# Editing an antibody Fv against a PhoP family transcriptional regulator

The target was a PhoP family transcriptional regulator from Actinomycetes: MLAVQDVRLDPSTRQVWRGEREIRLSRKEFQLLHALMARPDDIVTRGELMADVWQTSFYTNSKTIDVHLGWLRRKLDDDPRNPTLITTHRGRGLRFESAAPVPG

The starting Fv had a heavy chain (HC) and a light chain (LC), each numbered sequentially: VH: EVQLVQSGAEVKKPGSSVKVSCKASGGSFRDSAFSWVRQAPGQGLEWMGVIVIFFDATNYAQKFQGRVTITADESTSTAYMELSSLRSEDTAVYYCARKDRRTNSETSWGQGTLVTVSS VL: NFMLTQPHSVSESPGKTVTISCTRSSGSIDNDDVQWYQQRPGSAPTTVIYEDSKRPSGVPDRFSGSIDSSSNSASLTISGLKTEDEADYYCQSEVNDIFEMVFGGGTKLTVL

In silico complex, binder last:
């Protein structure tokens, strides 16, 4: 069981919760979330995500991760314009935040 | 229940183009991904490409890159596949296949559209 | 990318059980959902299994799907075979960059 902020993820059952609400994810959405939650506050590169989730050695088109991330964010109620769970670091990758970013 | 109805059979000359339509009824068009899959006579299923409606995102099989264009019209709930520079080897039944990406539904298939390319 | 390998044909008698295999060439079979499609002659494919083992509404429970991680394969099992089960069967992984479908070569099921 991984738990970061109010998100819980059980790798053995593929179950995910945001707070008390169970979230139903596709396999790829789950695998993407799992890869990020396994390394909270670490930037996971898009290359690492493609290798780990899509089993592609080095490259995919730029929309693959973004489409799956878009659905993942919507299902978690993570606003893509002001995310508190999953942040995009242009040119570097994605990060699951251990704490919601402080509004600045 | 999602139903997919495709346009009718077509006979085309080599070098021309064909555009096949796939009208969806039922379900959420916006939440859909539509793949186009073809099957040459006596052959297996061959994926050509996909459109993810919500994000207007497309991806094409390398074999068809440059010859295939997949589009959609949300106002009519219709997906389209256009294949250009037709050859006799493009003679096949062309299927649309739809999946709801928000709910992770099973795949629904259109009835197929026979495209015959002959001189 | 990877390939999915199916036997070219299988046959079995009515009332018996048949299993159709689908072996993945690279990467783990566990990483991506497996679908199974039935295609009768002259007809469009129809889904009989999705998400490895789920049946769409209206598909009889004699159709079952399973995954074997040790052999890196998926299987479609049809018990209580009926003559109307005679069809081509395709496995498919829903994976890759943007929702790419990768199909097996298909298996012709003959019910003798």
């Amino acid at each position: 069981m991984l738990a970061v902020q109010d998100v819980r993820l059980d790798p053995s059952t593929r179950q995910v919760w945001r707070g008390e609400r169970e979230i139903r994810l596709s396999r790829k959405e789950f695998q993407l979330l799992h890869a990020l939650m396994a390394r909270p506050d670490d930037i996971v590169t898009r290359g690492e995500l493609m290798a780990d989730v899509w089993q592609t050695s080095f490259y995919t088109n730029s929309k693959t991760i973004d489409v799956h991330l878009g659905w993942l964010r919507r299902k978690l109620d993570d606003d893509p314009r002001n995310p508190t769970l999953i942040t995009t670091h242009r040119g570097r990758g994605l990060r699951f935040e251990s704490a919601a970013p402080v509004p600045g | 229940e999602v139903q997919l109805v495709q346009s009718g059979a077509e006979v085309k000359k080599p070098g021309s183009s064909v555009k096949v339509s796939c009208k969806a009824s039922g379900g959420s068009f916006r939440d859909s991904a539509f793949s186009w899959v073809r099957q040459a006579p006596g052959q297996g299923l061959e994926w050509m490409g996909v459109i993810v409606i919500f994000f207007d995102a497309t991806n094409y099989a390398q074999k068809f890159q440059g010859r295939v264009t997949i589009t959609a019209d949300e106002s009519t709930s219709t997906a389209y596949m256009e294949l250009s520079s037709l050859r006799s080897e493009d003679t096949a039944v062309y299927y649309c296949a739809r999946k709801d990406r928000r709910t992770n539904s099973e795949t629904s298939w259109g009835q197929g559209t026979l495209v015959t390319v002959s001189s | 990318n990877f390939m999915l390998t199916q036997p070219h044909s299988v046959s079995e008698s009515p009332g018996k059980t048949v299993t159709i295999s689908c072996t993945r060439s690279s990467g783990s079979i566990d990483n991506d959902d497996v679908q199974w499609y039935q295609q009768r002659p002259g007809s469009a494919p129809t889904t009989v299994i999705y998400e490895d083992s789920k049946r769409p509404s209206g598909v009889p429970d004699r159709f079952s799907g399973s995954i074997d991680s040790s052999s890196n394969s998926a299987s479609l099992t049809i018990s209580g075979l009926k003559t109307e089960d005679e069809a081509d069967y395709y496995c498919q992984s829903e994976v890759n960059d943007i929702f790419e479908m990768v199909f097996g070569g298909g298996t012709k099921l003959t019910v003798l």

All structures and affinity changes described here were computed, and none was checked by experiment.

## Mutant 1

Editing LC Val95 to Gly and LC Phe99 to His, both in CDR-L3, was expected to enhance affinity greatly. LC position 95 made no lasting target contact in either form, while the smaller, more polar histidine lay against target Val67 and His68, as phenylalanine had. The contacts did not explain the gain, and neither edit could be credited alone. This mutant became the running best.

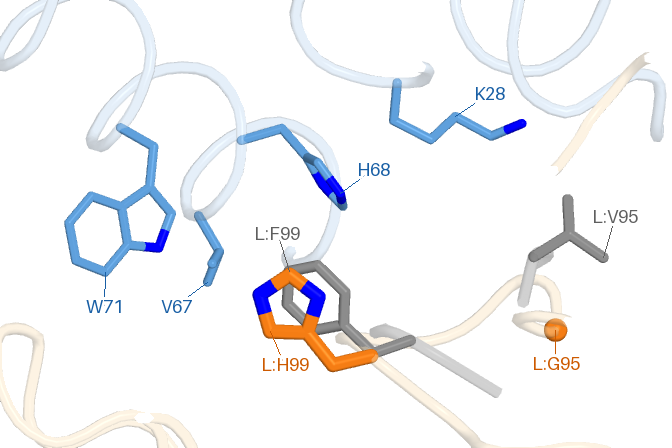
LC Val95 to Gly and LC Phe99 to His, with old side chains in gray, new ones in orange, and target Lys28, Val67, His68 and Trp71 in blue. Only one of the repeated predictions is pictured each time, with dashes for its possible hydrogen bonds; the text counts only contacts that most of the models share.

## Mutant 2

HC Arg102 to Met, in CDR-H3, was predicted to enhance affinity. Arginine had made a backbone hydrogen bond to target Lys75, whereas methionine nestled against target Trp71, Arg74 and Lys75. A flexible, uncharged side chain probably suited this aromatic and basic patch better than another positive charge. The edit was carried forward.

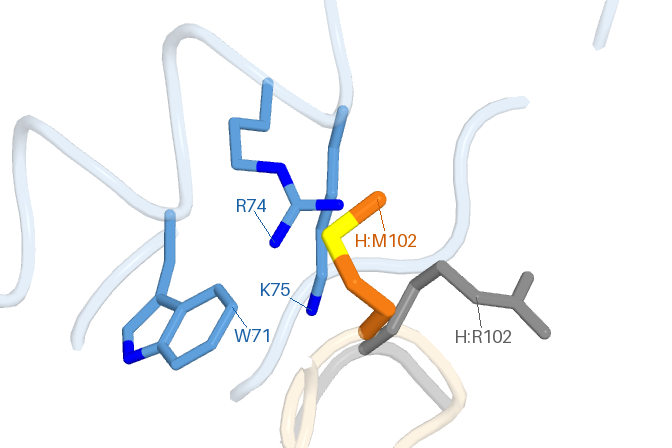
HC Arg102 to Met, beside target Trp71, Arg74 and Lys75.

## Mutant 3

Together, HC Asp31 to Ile, HC Arg101 to Val and LC Asn31 to Gln were expected to reduce affinity sharply. In CDR-H1, isoleucine traded a salt bridge with target Arg74 for contact with target Trp71. Valine preserved the arginine's contacts in CDR-H3, and glutamine in CDR-L1 still hydrogen-bonded to target Gln55. The missing salt bridge may have contributed, though LC His99 also lost its contacts. The edits were discarded.

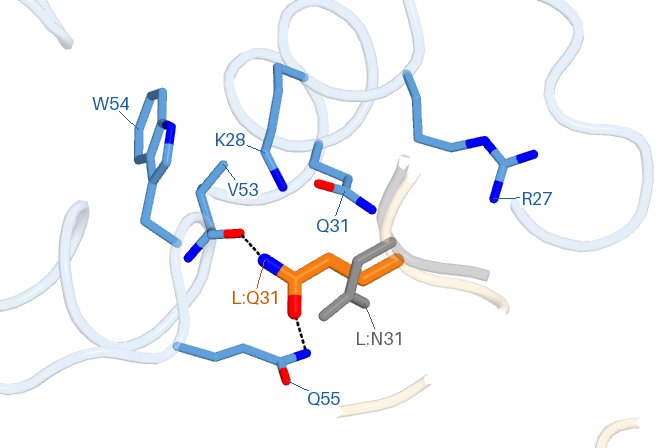
LC Asn31 to Gln, with target Lys28, Gln31, Val53 and Gln55.

## Mutant 4

HC Asp31 to Glu, LC Ser28 to Tyr and LC Asp52 to Glu left expected affinity about the same. The longer acids retained their salt bridges, HC Glu31 with target Arg74 and LC Glu52, in CDR-L2, with target Arg27. The CDR-L1 tyrosine leaned on target Gln55, which serine had only grazed. The running best was unchanged.

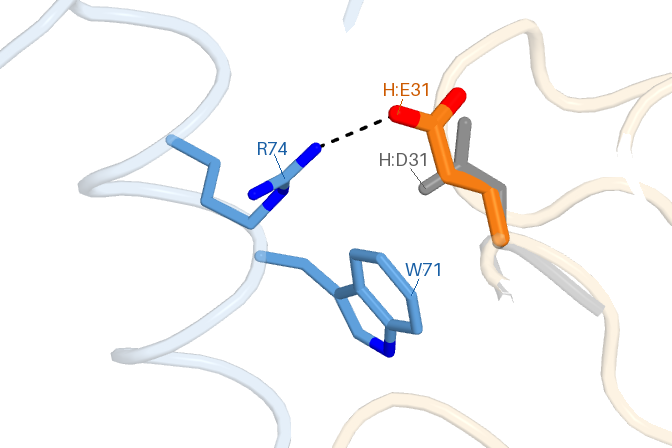
HC Asp31 to Glu, near target Trp71 and Arg74.

## Mutant 5

With HC Arg101 to Gln, LC Asp32 to Gln and LC His99 to Met, little change in affinity was expected. HC Gln101 kept the contacts with target Trp71 and Lys75. LC Gln32 touched target Lys28 without the former salt bridge, and LC Met99 gave up the histidine's contacts with target Val67, His68 and Trp71. These losses seemed tolerable in this combination, but the edits were not retained.

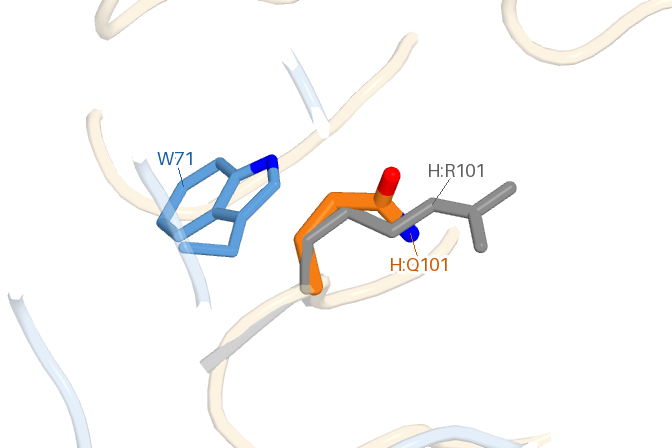
HC Arg101 to Gln, beside target Trp71.

## Mutant 6

HC Phe54 to Leu, in CDR-H2, was expected neither to enhance nor to reduce affinity. Leucine stayed against target Arg74 and also reached target Trp71, suggesting that an aliphatic side chain could stand in for the ring. The running best kept phenylalanine.

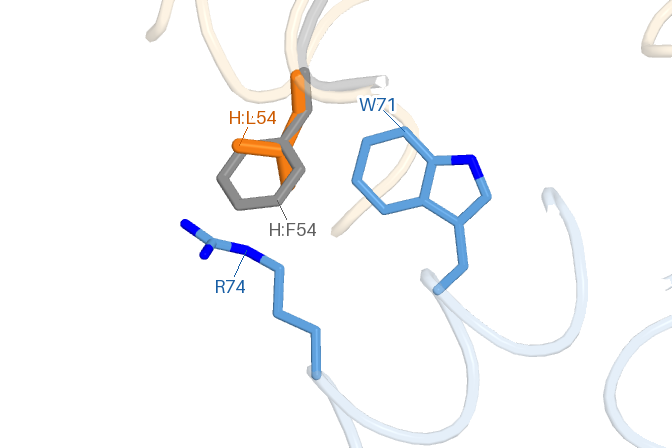
HC Phe54 to Leu, with target Trp71 and Arg74.

## Mutant 7

Changing HC Arg30 to Lys made no clear difference to predicted affinity. At this CDR-H1 position, arginine had brushed target Arg74, and lysine only skimmed target Trp71. Exchanging like charges at the rim of the interface probably altered little, and the edit was dropped.

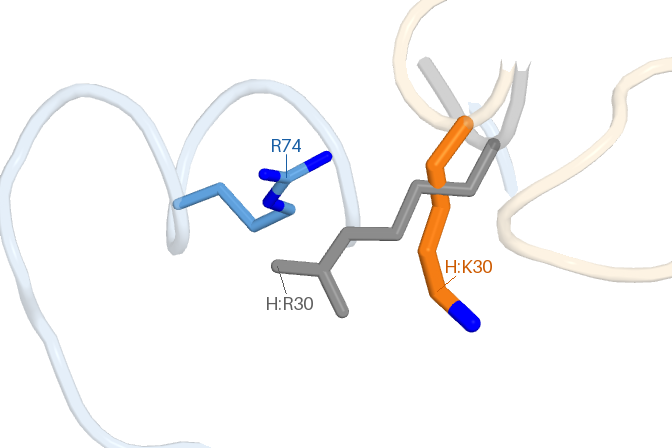
HC Arg30 to Lys, near target Arg74.

## Mutant 8

LC Asn96 to Gln was expected to leave affinity much as it was. The longer CDR-L3 amide rested on target Thr56, replacing faint contacts with target Trp54 and Thr64. The new contact brought no evident benefit, so the running best stood.

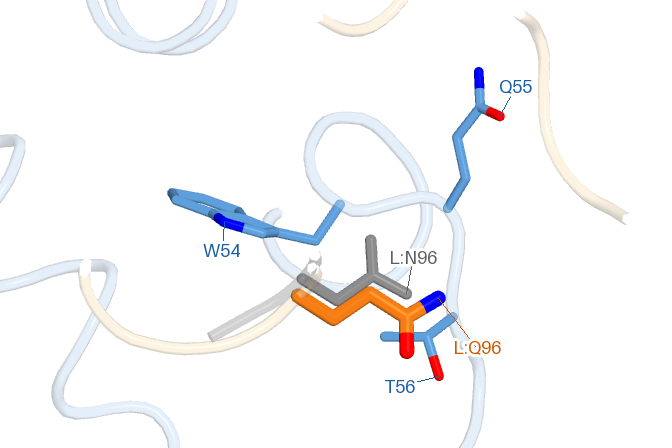
LC Asn96 to Gln, with target Trp54, Gln55 and Thr56.

## Mutant 9

For HC Phe54 to Asp, HC Ala57 to Phe and LC Asp97 to Thr, the prediction was greatly reduced affinity. In CDR-H2, aspartate replaced packing against target Arg74 with a salt bridge, and the new phenylalanine lay across target Lys63 and Val67. In CDR-L3, however, threonine lost a marginal contact with target Thr64, and LC His99 disengaged. Added charge and bulk near a hydrophobic surface may have disturbed the fit. None of the edits was kept.

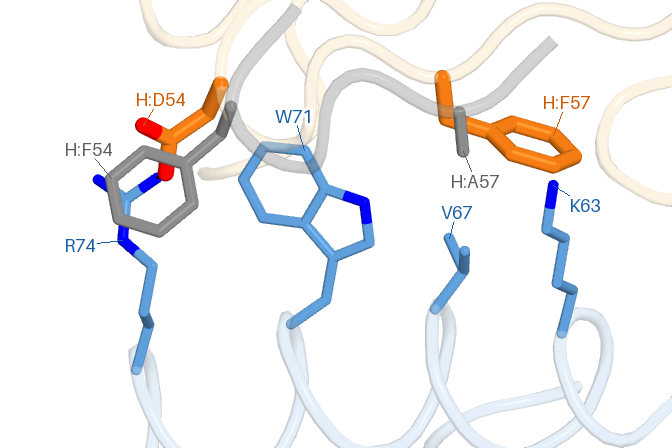
HC Phe54 to Asp and HC Ala57 to Phe, with target Lys63, Val67, Trp71 and Arg74.

## Mutant 10

LC Asp30 to Pro, in CDR-L1, had little effect on expected affinity. The hydrogen bond to target Arg27 came from the binder's backbone and survived, which may explain why the acidic side chain was dispensable. The running best stayed the same.

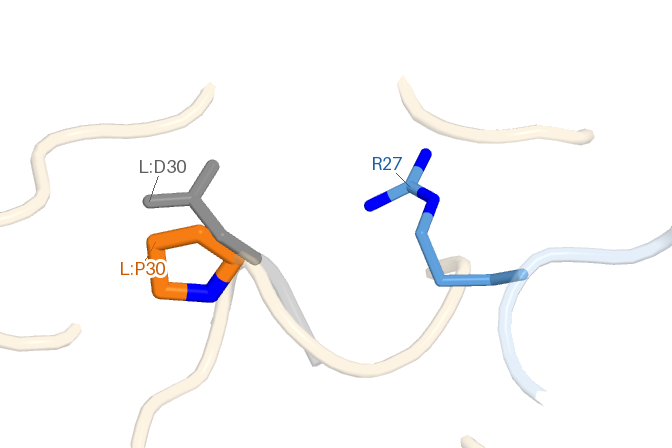
LC Asp30 to Pro, beside target Arg27.

## Mutant 11

On its own, HC Arg101 to Ile was expected to reduce affinity greatly. Isoleucine still touched target Trp71 and kept the backbone hydrogen bond to target Lys75, but LC His99 lost its hold on target Val67, His68 and Trp71. Like the valine in mutant 3, isoleucine branches at its beta carbon, which may have strained CDR-H3 and shifted its neighbors. The edit was rejected.

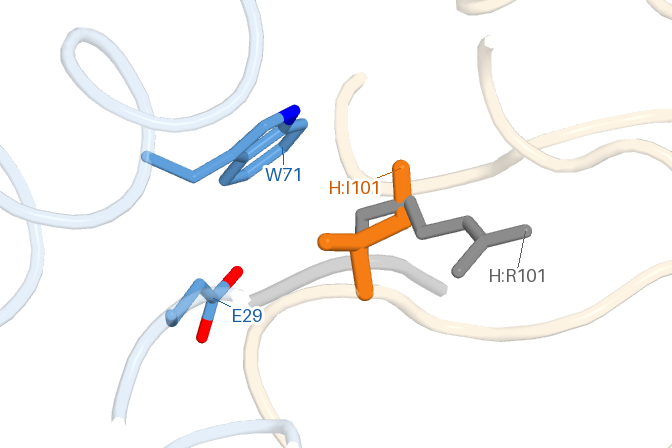
HC Arg101 to Ile, with target Glu29 and Trp71.

## Mutant 12

Combining LC Asp33 to Ala, LC Asn96 to Asp and LC Ile98 to Gln was predicted to reduce affinity. Alanine removed a CDR-L1 salt bridge and close packing with target Arg27, while LC position 96 remained peripheral. Glutamine kept contact with target Thr64 and Val67, adding a backbone hydrogen bond to the former, but no longer reached target Lys63. The lost salt bridge was a plausible cause, though not tested alone. The edits were set aside.

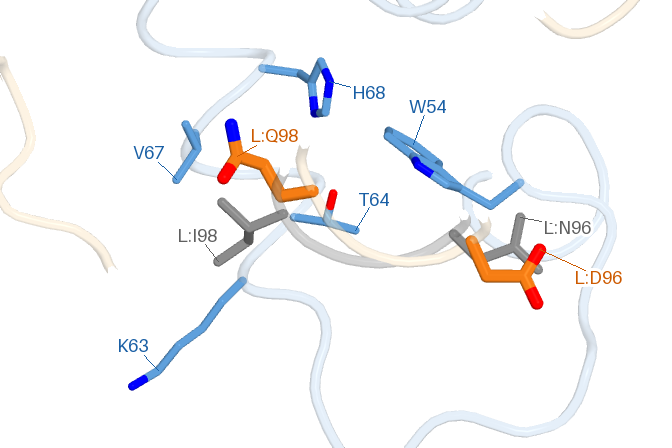
LC Ile98 to Gln and LC Asn96 to Asp, with target Trp54, Lys63, Thr64 and Val67.

## Mutant 13

After LC Ser28 to Gly and LC Asn31 to Met, affinity was expected to hold steady. Glycine, like serine, scarcely met target Gln55. Methionine lost the side-chain hydrogen bond to that residue but lay against it and target Trp54, keeping the backbone bonds to target Lys28 and Gln31. Packing may have offset the polar loss. Neither edit was carried forward.

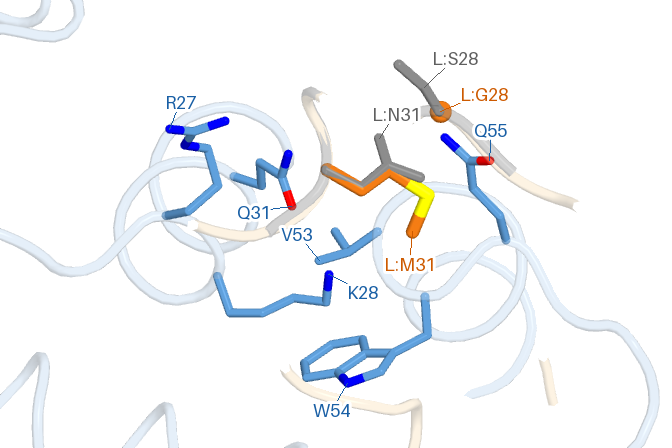
LC Asn31 to Met and LC Ser28 to Gly, with target Lys28, Gln31, Trp54 and Gln55.

## Mutant 14

LC Asp30 to Ser, LC Asp52 to Phe and LC Ile98 to Leu roughly matched the running best in predicted affinity. Target Arg27 lost a backbone hydrogen bond and a salt bridge but gained contact with the phenylalanine ring. Leucine covered target Lys63, Thr64 and Val67, as isoleucine had. Although LC His99 disengaged, new contacts, including HC Val52 with target Val67, may have compensated. The edits were not adopted.

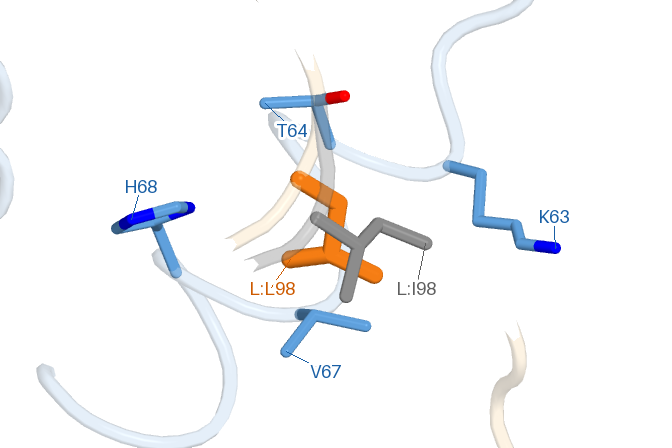
LC Ile98 to Leu, with target Lys63, Thr64, Val67 and His68.

## Mutant 15

HC Val52 to Leu, LC Asp30 to Glu and LC His99 to Ser were together expected to reduce affinity. In CDR-H2, leucine met target Val67 instead of Trp71, while the glutamate retained the backbone bond to target Arg27. The short serine reproduced none of the histidine's contacts. Poorer coverage of target Trp71 was one possible reason, and the running best remained in place.

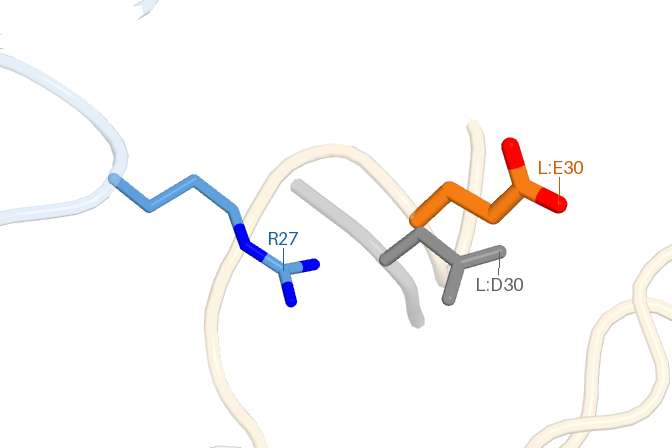
LC Asp30 to Glu, beside target Arg27.

## Mutant 16

Pairing HC Phe55 to Ile with HC Arg101 to Met reduced the expected affinity. The CDR-H2 phenylalanine had lain over target Gly70 and Trp71, whereas isoleucine touched target Val67 instead. Methionine preserved the arginine's contacts, but LC His99 partly withdrew. A flat ring may fit best over the space that glycine leaves on a helix, although either edit could have been responsible. Both were discarded.

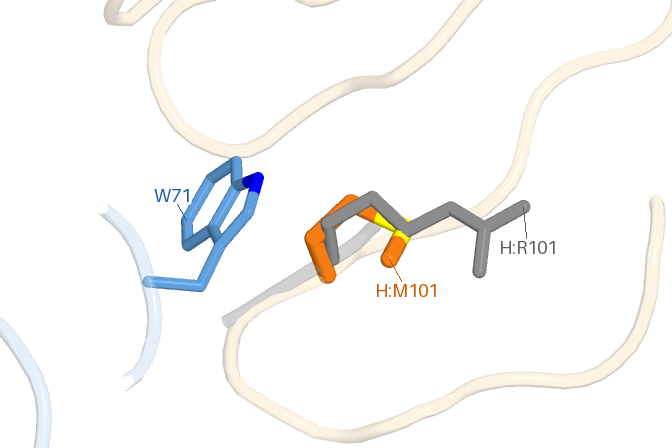
HC Arg101 to Met, beside target Trp71.

## Mutant 17

HC Ala33 to Ser, HC Arg101 to His and LC Lys54 to Arg were together expected to enhance affinity. HC position 33, in CDR-H1, still had no stable target contact, and LC position 54, in CDR-L2, still held a positive charge near target Arg24. Histidine kept the contacts with target Trp71 and Lys75, while LC Asn31 gained hydrogen bonds to target Gln31 and the target Val53 backbone. A largely neutral ring may have suited the tryptophan and its basic neighbors, but no edit was isolated. This mutant became the running best.

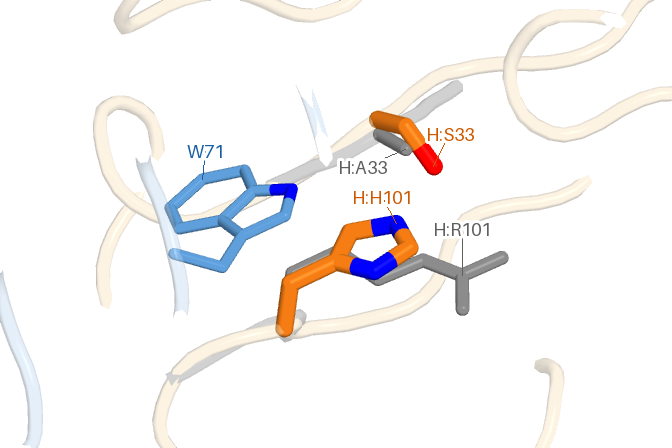
HC Arg101 to His and HC Ala33 to Ser, with target Trp71.

## Mutant 18

LC Arg54 to Tyr was predicted to leave affinity essentially unchanged. Tyrosine removed the like charge near target Arg24 and made only glancing contact with it, suggesting that the repulsion had cost little. The edit was not kept.

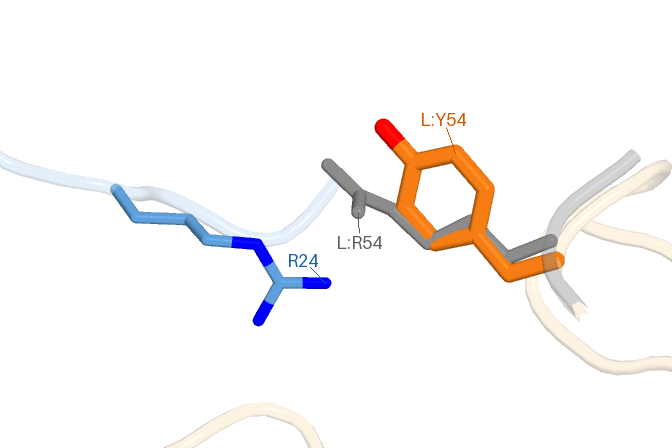
LC Arg54 to Tyr, near target Arg24.

## What the predictions favored

Mutant 17 was the best design overall and was expected to have greatly enhanced affinity over the start. It carried the new residues HC Ser33, His101 and Met102, together with LC Arg54, Gly95 and His99.

Its sequence was: VH: EVQLVQSGAEVKKPGSSVKVSCKASGGSFRDSSFSWVRQAPGQGLEWMGVIVIFFDATNYAQKFQGRVTITADESTSTAYMELSSLRSEDTAVYYCARKDHMTNSETSWGQGTLVTVSS VL: NFMLTQPHSVSESPGKTVTISCTRSSGSIDNDDVQWYQQRPGSAPTTVIYEDSRRPSGVPDRFSGSIDSSSNSASLTISGLKTEDEADYYCQSEGNDIHEMVFGGGTKLTVL

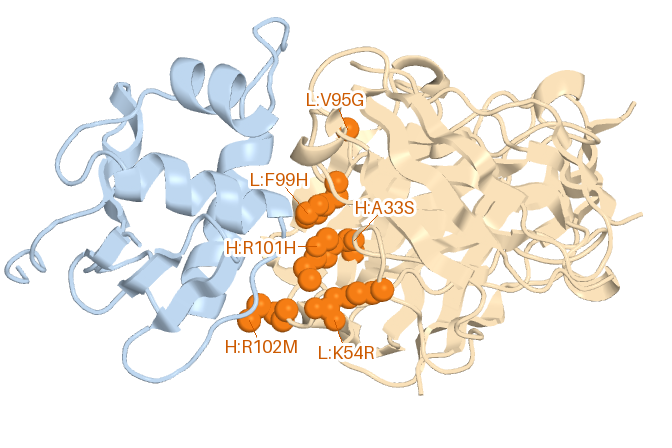
The final complex, with the target in pale blue, the binder in pale orange and side chains that differ from the start as orange spheres.

The predictions favored hydrophobic and aromatic cover for the target helix bearing Val67, Gly70 and Trp71. HC Val52, Phe54, Phe55, His101 and Met102 supplied it, alongside LC Ile98 and His99. Methionine at HC 102 was the only gain traced to a single edit, and leucine served as well as phenylalanine at HC 54. Loss of the LC His99 contacts accompanied several predicted reductions in affinity, although mutants 5 and 14 tolerated it.

Around this core, the favored design met basic target residues with acids: HC Asp31 faced target Arg74, LC Asp33 and Asp52 faced target Arg27, LC Asp32 faced target Lys28, and LC Glu51 faced target Arg24. The charges at LC 32 and 52 were replaceable in the combinations tried, whereas mutants lacking those at HC 31 or LC 33 fared worse. LC positions 30 and 31 bonded largely through their backbones and accepted varied side chains.

The predictions argued most clearly against beta-branched residues at HC 101. With less certainty, because the edits came in groups, they also disfavored an acid at HC 54 combined with bulk at HC 57, removal of the ring at HC 55, and a small side chain at LC 99.